# Tuning a helical minibinder against a bacterial metallopeptidase domain

Target, a bacterial metallopeptidase domain-containing protein: MAPPVDPPAFVNIGGKRIPVVVVDAMPGRLAEYDPEKRKIKILRELLQDKQVFRDTLVHEVIHCALDLAGISFNTSGVLSEKIEEQVVTAVETLAAPAIIRVWRI

Starting binder, 74 residues: QLSPEELAAAKEEYERRFLRAVEEIRAQGGSLSEIYRAYRSLRREIRRMADPEAAEALLSHLTDTFLAVVRALQ

Structure prediction before any mutation:
Amino acid sequence: MAPPVDPPAFVNIGGKRIPVVVVDAMPGRLAEYDPEKRKIKILRELLQDKQVFRDTLVHEVIHCALDLAGISFNTSGVLSEKIEEQVVTAVETLAAPAIIRVWRI
Amino acid sequence: QLSPEELAAAKEEYERRFLRAVEEIRAQGGSLSEIYRAYRSLRREIRRMADPEAAEALLSHLTDTFLAVVRALQ
């Protein structure tokens, strides 16, 4: 039995400290980025598995980055909701592992 | 665009496909990570749908099903 993930209290995104808040309930979602309060919420159940937690947190970090850049669906409507989710998923699944590896050089 | 009846049937179909995948993964001694990847595969399929309101409803149902499985494995 692996110990639960100890989540960071904040992540630094674009020079801003973005709180990471663990919640006990979130209808229909595992996590979300709240652009009005600039915080990331993640369900407590996700702390059971480091890979699930990491992938989910990365997904929300990318949403936050798009919000801070002023192009998020919820911020300016430059991206549609569907296109934004496709972009976030692509960056998370295709690019983030490579970025992490490159950054460690 | 899906009728209410078509939406309900689609919810049941995605739920059945997901639970079948969970059963197969558990039978092979698979981990929560493998169950999560099965969930994500179906989530990706749903997100490609043209009807955004139907996709959101299906995603919400699939996500609740995933969480129910996670809680049952506790």
């Amino acid at each position: 039995m692996a110990p639960p993930v100890d989540p960071p209290a904040f992540v630094n995104i674009g020079g801003k400290r973005i709180p990471v808040v663990v919640v006990d309930a979130m209808p229909g979602r595992l996590a979300e980025y709240d652009p009005e309060k600039r915080k990331i919420k993640i369900l407590r159940e996700l702390l059971q598995d480091k890979q699930v937690f990491r992938d989910t947190l990365v997904h929300e970090v990318i949403h936050c980055a798009l919000d801070l850049a002023g192009i998020s669906f919820n911020t300016s409507g430059v991206l549609s909701e569907k296109i934004e989710e496709q972009v976030v998923t692509a960056v998370e699944t295709l690019a983030a592992p490579a970025i992490i590896r490159v950054w460690r050089i | 665009q899906l009728s209410p009846e078509e939406l309900a049937a689609a919810k049941e179909e995605y739920e059945r496909r997901f639970l079948r995948a969970v059963e197969e993964i558990r039978a092979q001694g698979g981990s929560l990570s493998e169950i999560y990847r099965a969930y994500r595969s179906l989530r990706r399929e749903i997100r490609r749908m043209a009807d955004p309101e139907a996709a959101e409803a299906l995603l919400s149902h699939l996500t609740d099903t995933f969480l129910a499985v996670v809680r049952a494995l506790q």

The site on the target includes a loop from Pro27 to Leu30, the strand residue Leu43, and largely polar helical stretches from Glu45 to His59 and from Glu81 to Thr93. The binder faces it with helices 2 and 3.

Every structure and verdict here reflects how a prediction model sees the interface, rather than a laboratory measurement. Each round mutates the reference, meaning the best design so far, and mutations carry forward only when the variant becomes the new reference.

## Round 1

Binder Asp64 grazes target Gly28, and binder Leu67 rests against target Leu30 and Leu43. What do Asp64Tyr and Leu67Trp do to this stretch of helix 3?

Result: The pair is predicted to be very harmful. The binder has no reliable placement. Tryptophan may be too bulky for the space by the two leucines, but either mutation could be responsible.

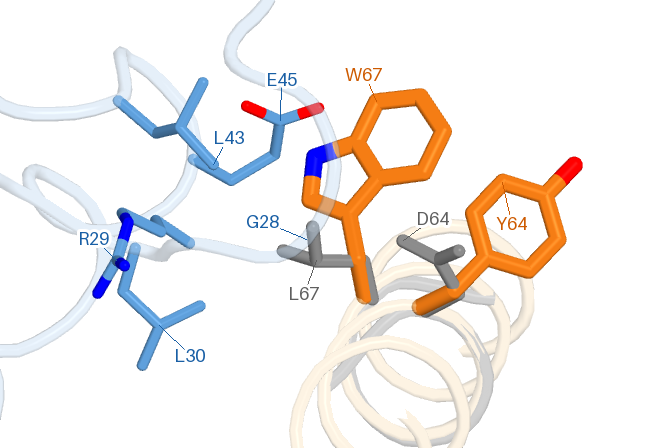
Asp64Tyr and Leu67Trp overlaid on the reference pose near target Gly28, Leu30 and Leu43, with old side chains gray, new ones orange and target residues blue. Here and below, any dashes link polar atoms that lie close in one sampled model; the text follows the consensus of the predictions, so the two can differ.

## Round 2

Binder Tyr39, in helix 2, lies against target Leu30, while Val70, in helix 3, meets target Glu45. How do Tyr39Phe and Val70Phe fare?

Result: The variant is far superior by the score and becomes the reference. Phe70 reaches target Glu45, Leu46, Gln48 and Asp49, while Phe39 only brushes Leu30. The ring's wider coverage at position 70 is the likelier cause, though the mutations are not tested separately.

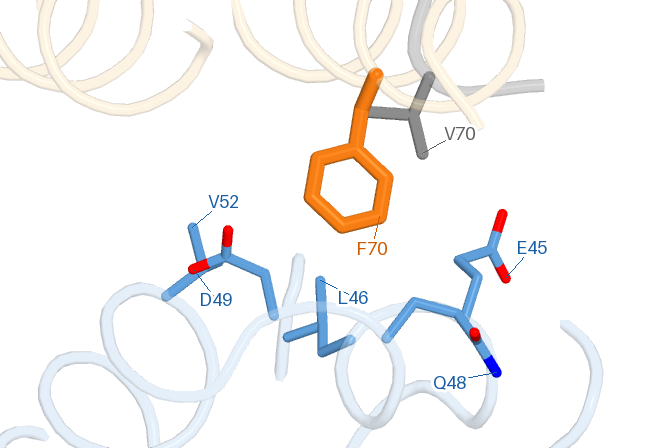
Val70Phe beside target Glu45, Leu46, Gln48, Asp49 and Val52.

## Round 3

Binder Arg47, in helix 2, forms a salt bridge with target Glu85 and a hydrogen bond with target Thr89. What follows from Arg47Lys?

Result: It is predicted to be harmful. Lysine keeps both interactions, so the local contacts do not explain the drop. Elsewhere, binder Tyr36 loses its hydrogen bond to target Asp55.

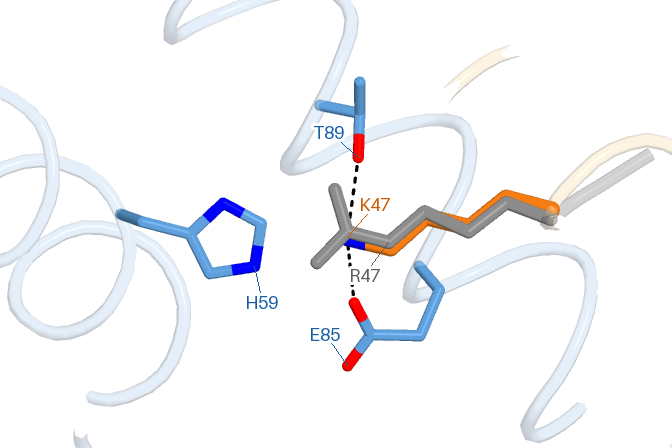
Arg47Lys with target His59, Glu85 and Thr89.

## Round 4

Binder Ala8, in helix 1, makes no lasting contact with the target. What is the effect of Ala8Glu?

Result: The mutation is predicted to be harmless, and the reference stays. Glutamate finds no steady partner either, probably because this position lies away from the site.

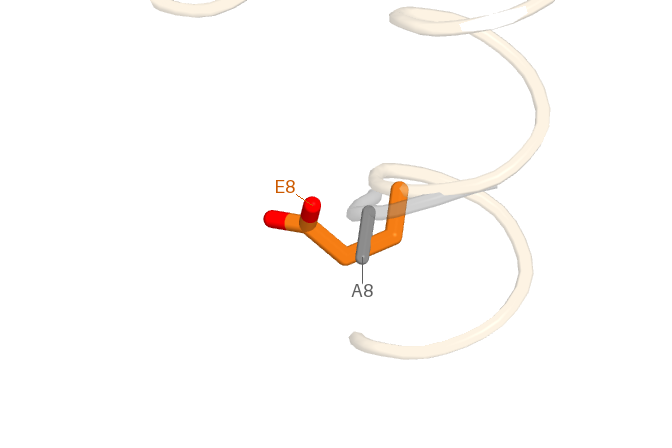
Ala8Glu, with no target residue near enough to draw.

## Round 5

Binder Phe39 only skims target Leu30. How does Phe39Trp compare?

Result: Tryptophan is predicted to be helpful and enters the reference. It settles against Leu30, suggesting that the larger ring spans a gap to this hydrophobic side chain. Binder Tyr36 also shifts, contacting Leu30 and moving its hydrogen bond from target Asp55 to Glu92.

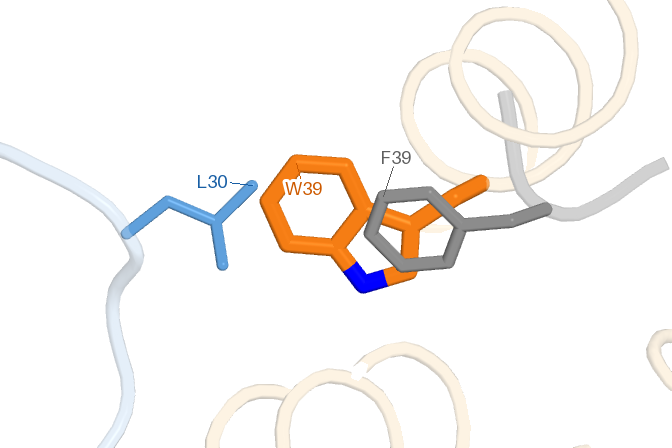
Phe39Trp next to target Leu30.

## Round 6

Binder Arg47 pairs with target Glu85. Thr63, in helix 3, sits against target Gly28 and Arg29 and hydrogen-bonds to the Gly28 backbone. What happens with Arg47Lys and Thr63Gln?

Result: This design is far inferior by the score. Gln63 bonds to the backbone of target Met26, Gly28 and Arg29, and Lys47 switches to target Glu81, but binder Leu67 loses target Leu30. The added hydrogen bonds may cost hydrophobic packing, although Arg47Lys is already unfavorable alone.

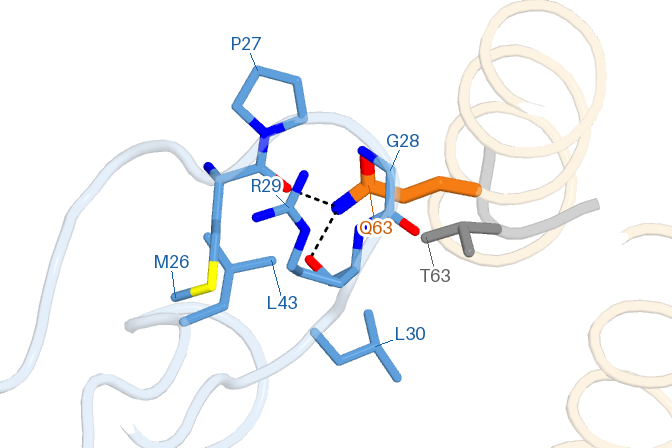
Thr63Gln along the target loop from Met26 to Leu30.

## Round 7

In helix 3, binder Phe66 contacts target Leu30, and Phe70 covers a target patch of Glu45, Leu46, Gln48, Asp49 and Val52. What comes of Phe66His with Phe70Leu?

Result: Together they are predicted to be strongly harmful. No dependable pose emerges. A more polar ring at 66 and a smaller side chain at 70 may each weaken hydrophobic contact.

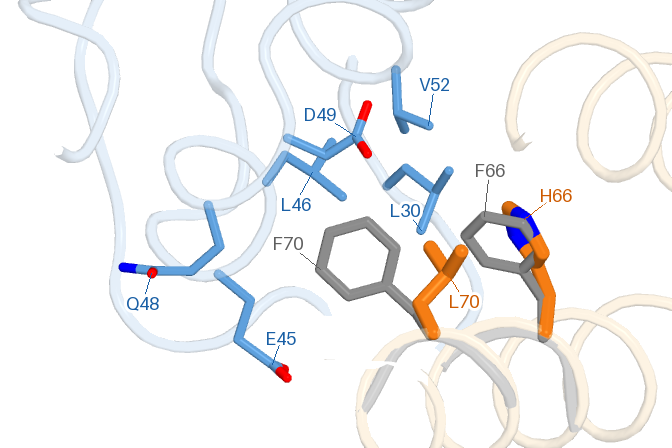
Phe66His and Phe70Leu overlaid on the reference pose near target Leu30, Leu46 and Val52.

## Round 8

In helix 2, binder Leu32 touches target Asp49, while Arg40 hydrogen-bonds to target His59 and pairs with target Glu92. How do Leu32Phe and Arg40Lys perform?

Result: They are about level by the score and are not kept. Phe32 still meets Asp49, and Lys40 forms salt bridges with target Asp55 and Glu92. Positive charge may matter more than exact shape beside these acids.

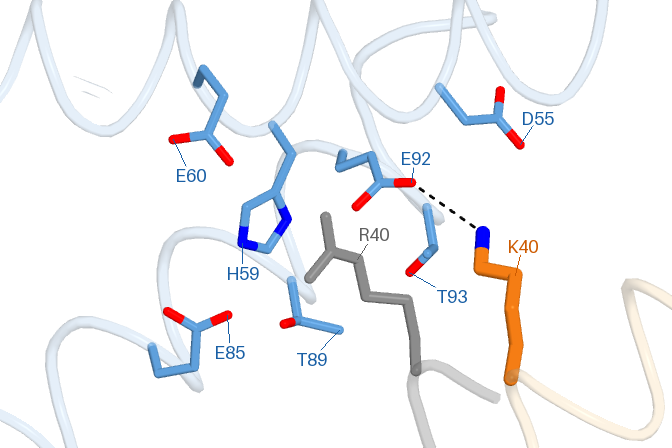
Arg40Lys among target Asp55, His59 and Glu92.

## Round 9

Binder Leu67 nestles against target Leu30 and Leu43. What does Leu67Phe do?

Result: The change is predicted to be very harmful. The ring keeps those partners and adds target Glu45 and Leu46, while contacts along binder helix 2 rearrange. The extra bulk may shift how the binder sits, so more contact need not mean a better fit.

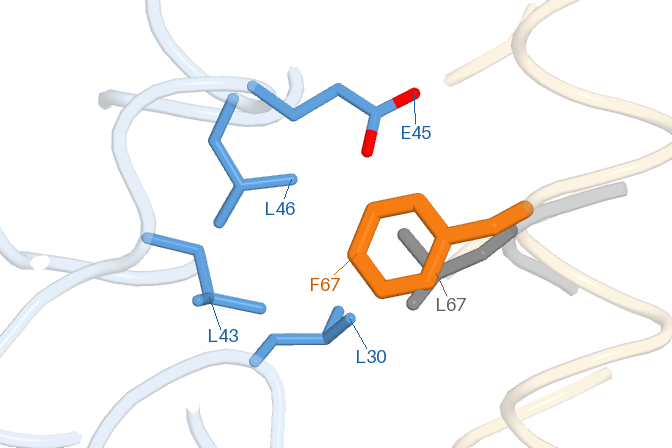
Leu67Phe with target Leu30, Leu43, Glu45 and Leu46.

## Round 10

Binder Arg47 bridges to target Glu85, and Phe70 lies across the target patch around Leu46. Where do Arg47Tyr and Phe70Arg lead?

Result: By the score, the variant is far inferior. Its placement on the target is uncertain. Removing a salt-bridging charge and putting a charge on a partly hydrophobic patch could both contribute.

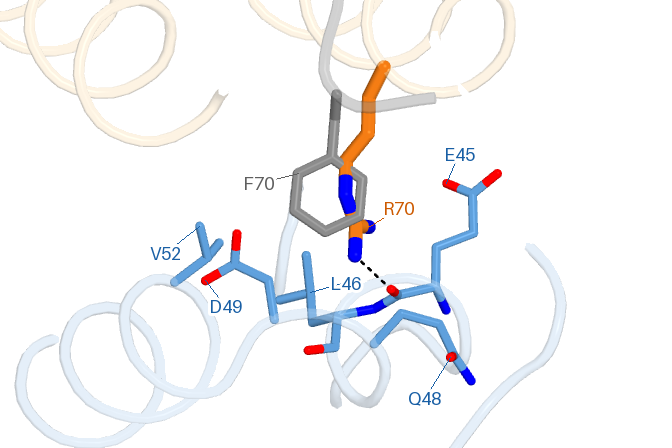
Phe70Arg near target Glu45, Leu46, Asp49 and Val52.

## Round 11

Binder Arg48, in helix 2, makes glancing contact with target Lys82 and Gln86. How does Arg48Gln fare?

Result: It is predicted to be harmless, leaving the reference unchanged. Glutamine touches the same residues just as lightly, which suggests that the charge here contributes little.

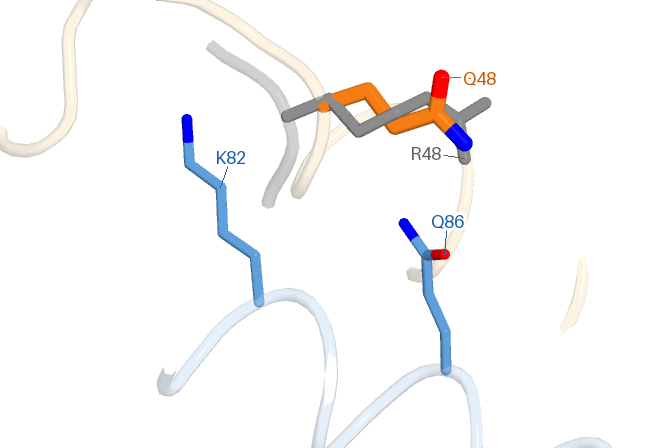
Arg48Gln opposite target Lys82 and Gln86.

## Round 12

Binder Arg48 hardly reaches target Lys82 and Gln86, whereas Phe70 spans the target patch from Glu45 to Val52. What about Arg48Tyr with Phe70His?

Result: The combination is predicted to be highly harmful. Tyr48 leans on Lys82, but His70 retains only target Asp49. The smaller, more polar ring's lost coverage is a plausible cause, though tyrosine may share responsibility.

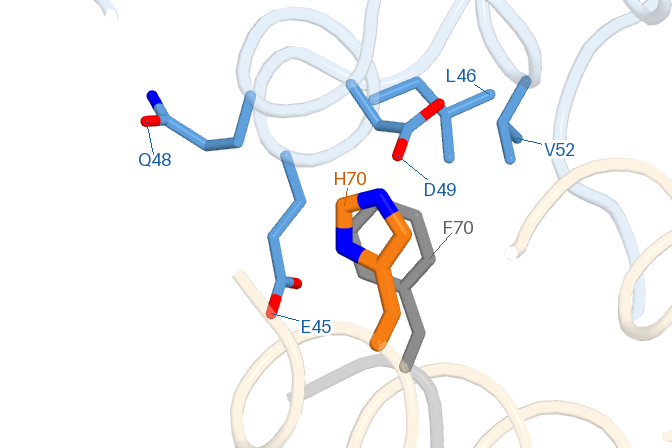
Phe70His with target Glu45, Leu46, Gln48, Asp49 and Val52.

## Round 13

Binder Leu67 contacts target Leu30 and Leu43, a helical turn from where Phe70 covers target Leu46 and its neighbors. What do Leu67Arg and Phe70Tyr bring?

Result: The design is inferior by the score. Arg67 keeps both leucine contacts and gains a salt bridge to target Glu45. Tyr70 hydrogen-bonds to the backbone of target Glu45, Leu46 and Asp49. These bonds may not repay the cost of stripping water from the polar groups.

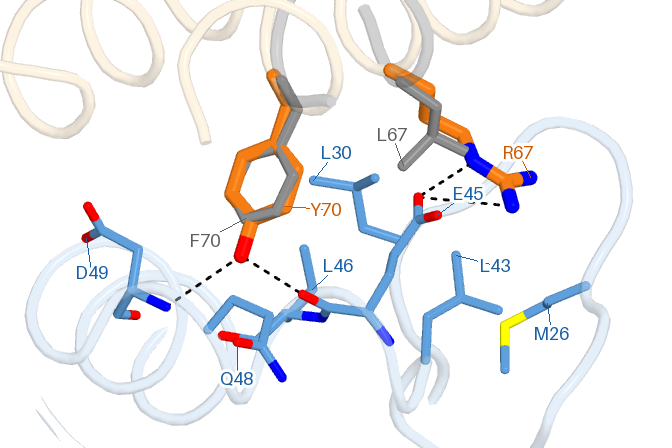
Leu67Arg and Phe70Tyr near target Leu30, Leu43, Glu45, Leu46 and Asp49.

## Round 14

Binder Arg71, late in helix 3, forms a salt bridge with target Glu45. What is the effect of Arg71His?

Result: Histidine is predicted to be harmful. It touches and hydrogen-bonds to Glu45, but the salt bridge is gone. Being mostly uncharged at neutral pH, it probably complements the acid less well.

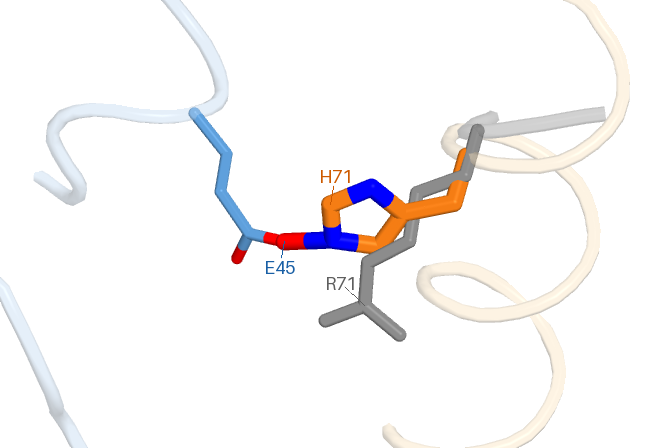
Arg71His beside target Glu45.

## Round 15

Binder Tyr36, in helix 2, contacts target Leu30, Val52 and Asp55 and hydrogen-bonds to target Glu92. Ser60, in helix 3, grazes target Gly28. How do Tyr36Leu and Ser60Ile compare?

Result: The pair is superior by the score and gives the new reference. Ile60 rests on target Pro27, Leu36 makes only light contacts, and binder Leu32 gains target Val52. Binder Arg47 trades target Glu85 for Glu81. New nonpolar packing may explain the gain, but neither mutation can be credited alone.

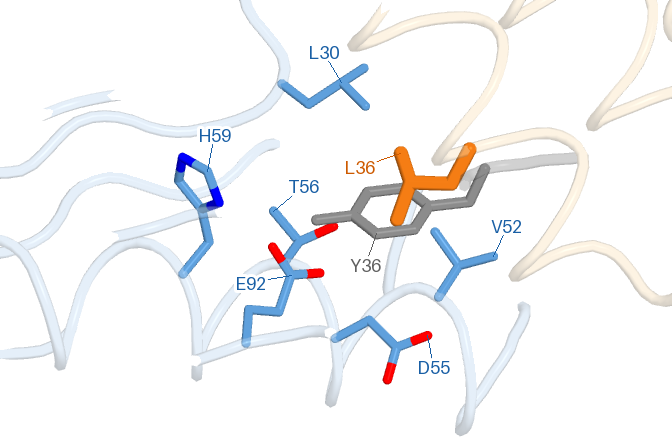
Tyr36Leu among target Leu30, Val52, Asp55, Thr56 and Glu92.

## Round 16

Binder Ile60 sits on target Pro27, and Phe70 on the target patch around Leu46. What happens with Ile60Phe and Phe70Val?

Result: They are predicted to be very harmful. The binder cannot be placed with confidence. Valine presumably gives up the ring's reach, but the starting design has a pose with Val70, so Phe60 or other intervening changes may also matter.

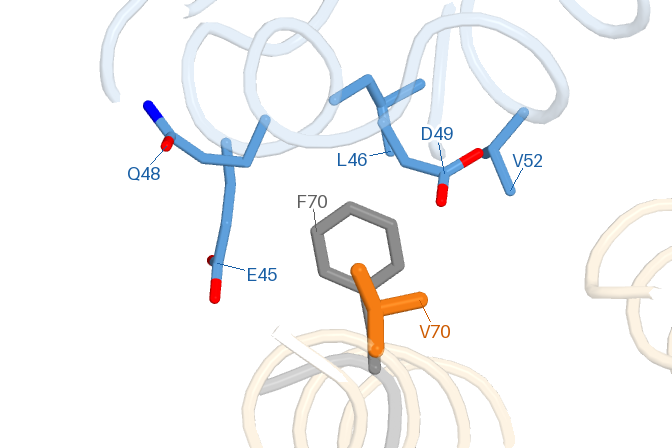
Phe70Val near target Glu45, Leu46, Asp49 and Val52.

## Round 17

Binder Phe66 presses against target Leu30. What does Phe66Gly do?

Result: The variant is far inferior by the score. It yields no trustworthy pose. Glycine removes the side chain and favors helices poorly, so both the Leu30 contact and helix 3 itself may suffer.

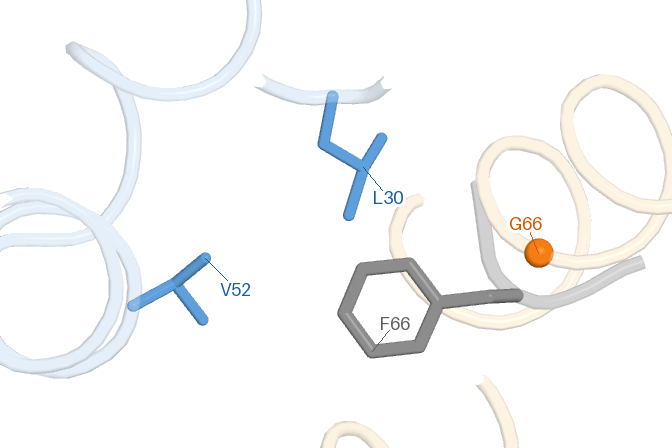
Phe66Gly with target Leu30 and Val52.

## Round 18

Binder Ser33, in helix 2, hydrogen-bonds to target Gln51 and Asp55, while Leu36 skims target Leu30, Val52, Asp55 and Thr56. How do Ser33Gly and Leu36His fare?

Result: The pair is predicted to be harmful. His36 contacts Val52 and bonds to Thr56, but Gly33 lacks serine's hydrogen bonds, and binder Ile60 leaves target Pro27. Those losses may outweigh what histidine adds.

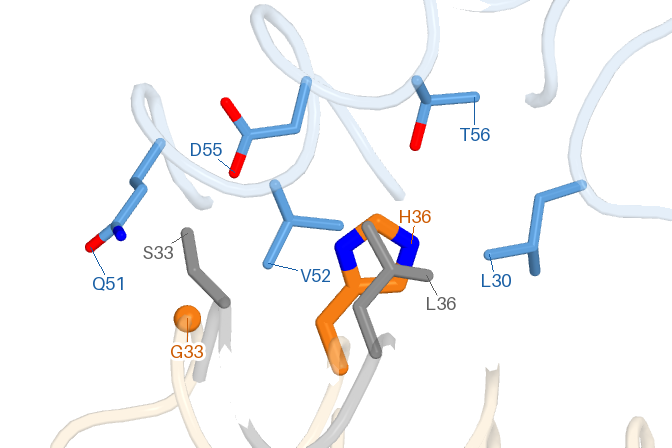
Ser33Gly and Leu36His beside target Gln51, Val52, Asp55 and Thr56.

## Round 19

Binder Ile60 and Phe66 meet target Pro27 and Leu30, respectively. What follows from Ile60Thr and Phe66Met?

Result: By the score, this design is far inferior. Thr60 only brushes target Gly28, and Met66 scarcely reaches Leu30. A looser fit against the target loop is the likely reason, with each mutation's share unknown.

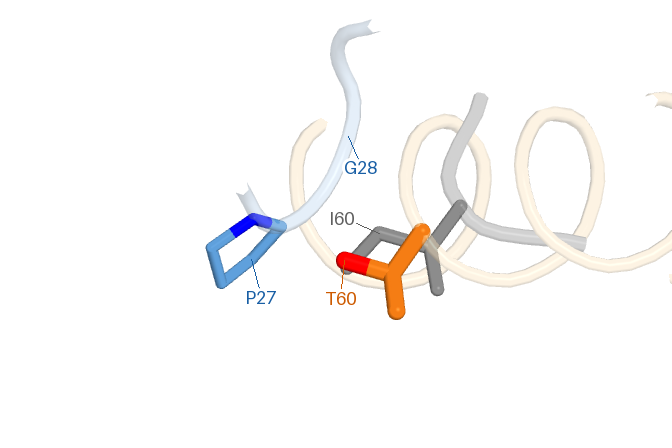
Ile60Thr near target Pro27 and Gly28.

## The best design

The reference from round 15 is the best overall and is far superior to the start by the score, with a confidently predicted interface. Relative to the start, it carries Tyr36Leu, Tyr39Trp, Ser60Ile and Val70Phe.

Final binder: QLSPEELAAAKEEYERRFLRAVEEIRAQGGSLSEILRAWRSLRREIRRMADPEAAEALLIHLTDTFLAVFRALQ

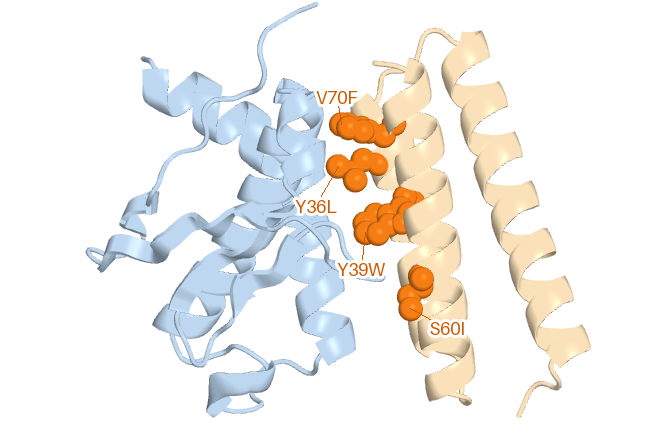
The final complex, with the target pale blue, the binder pale orange and side chains that differ from the start as orange spheres.

## What this target wants from a binder

The predictions favor a hydrophobic cluster around target Leu30, built from binder Trp39, Phe66 and Leu67. Size preferences differ within it: tryptophan beats phenylalanine at 39, whereas leucine beats phenylalanine at 67. They also favor phenylalanine at binder position 70, spread over the target patch around Leu46 and Val52. Every variant replacing it falls behind, although each carries a second mutation. Binder Ile60, on target Pro27, is favored in combination with Leu36.

Around this cluster, the predictions favor positive charges facing the target's acids. Arginine is preferred at binder position 71, for target Glu45, and at 47, for target Glu81 or Glu85. Lysine appears tolerable at 40, opposite target Glu92. Small hydroxyl side chains supply hydrogen bonds in the best design: binder Ser33 to target Gln51 and Asp55, and binder Thr63 to the target Gly28 backbone. Binder positions 8 and 48 accept glutamate and glutamine, respectively, with little effect.

The predictions argue against aromatic bulk at 67, smaller or more polar side chains at 66 and 70, and giving up well-fitted hydrophobic contact for extra hydrogen bonds.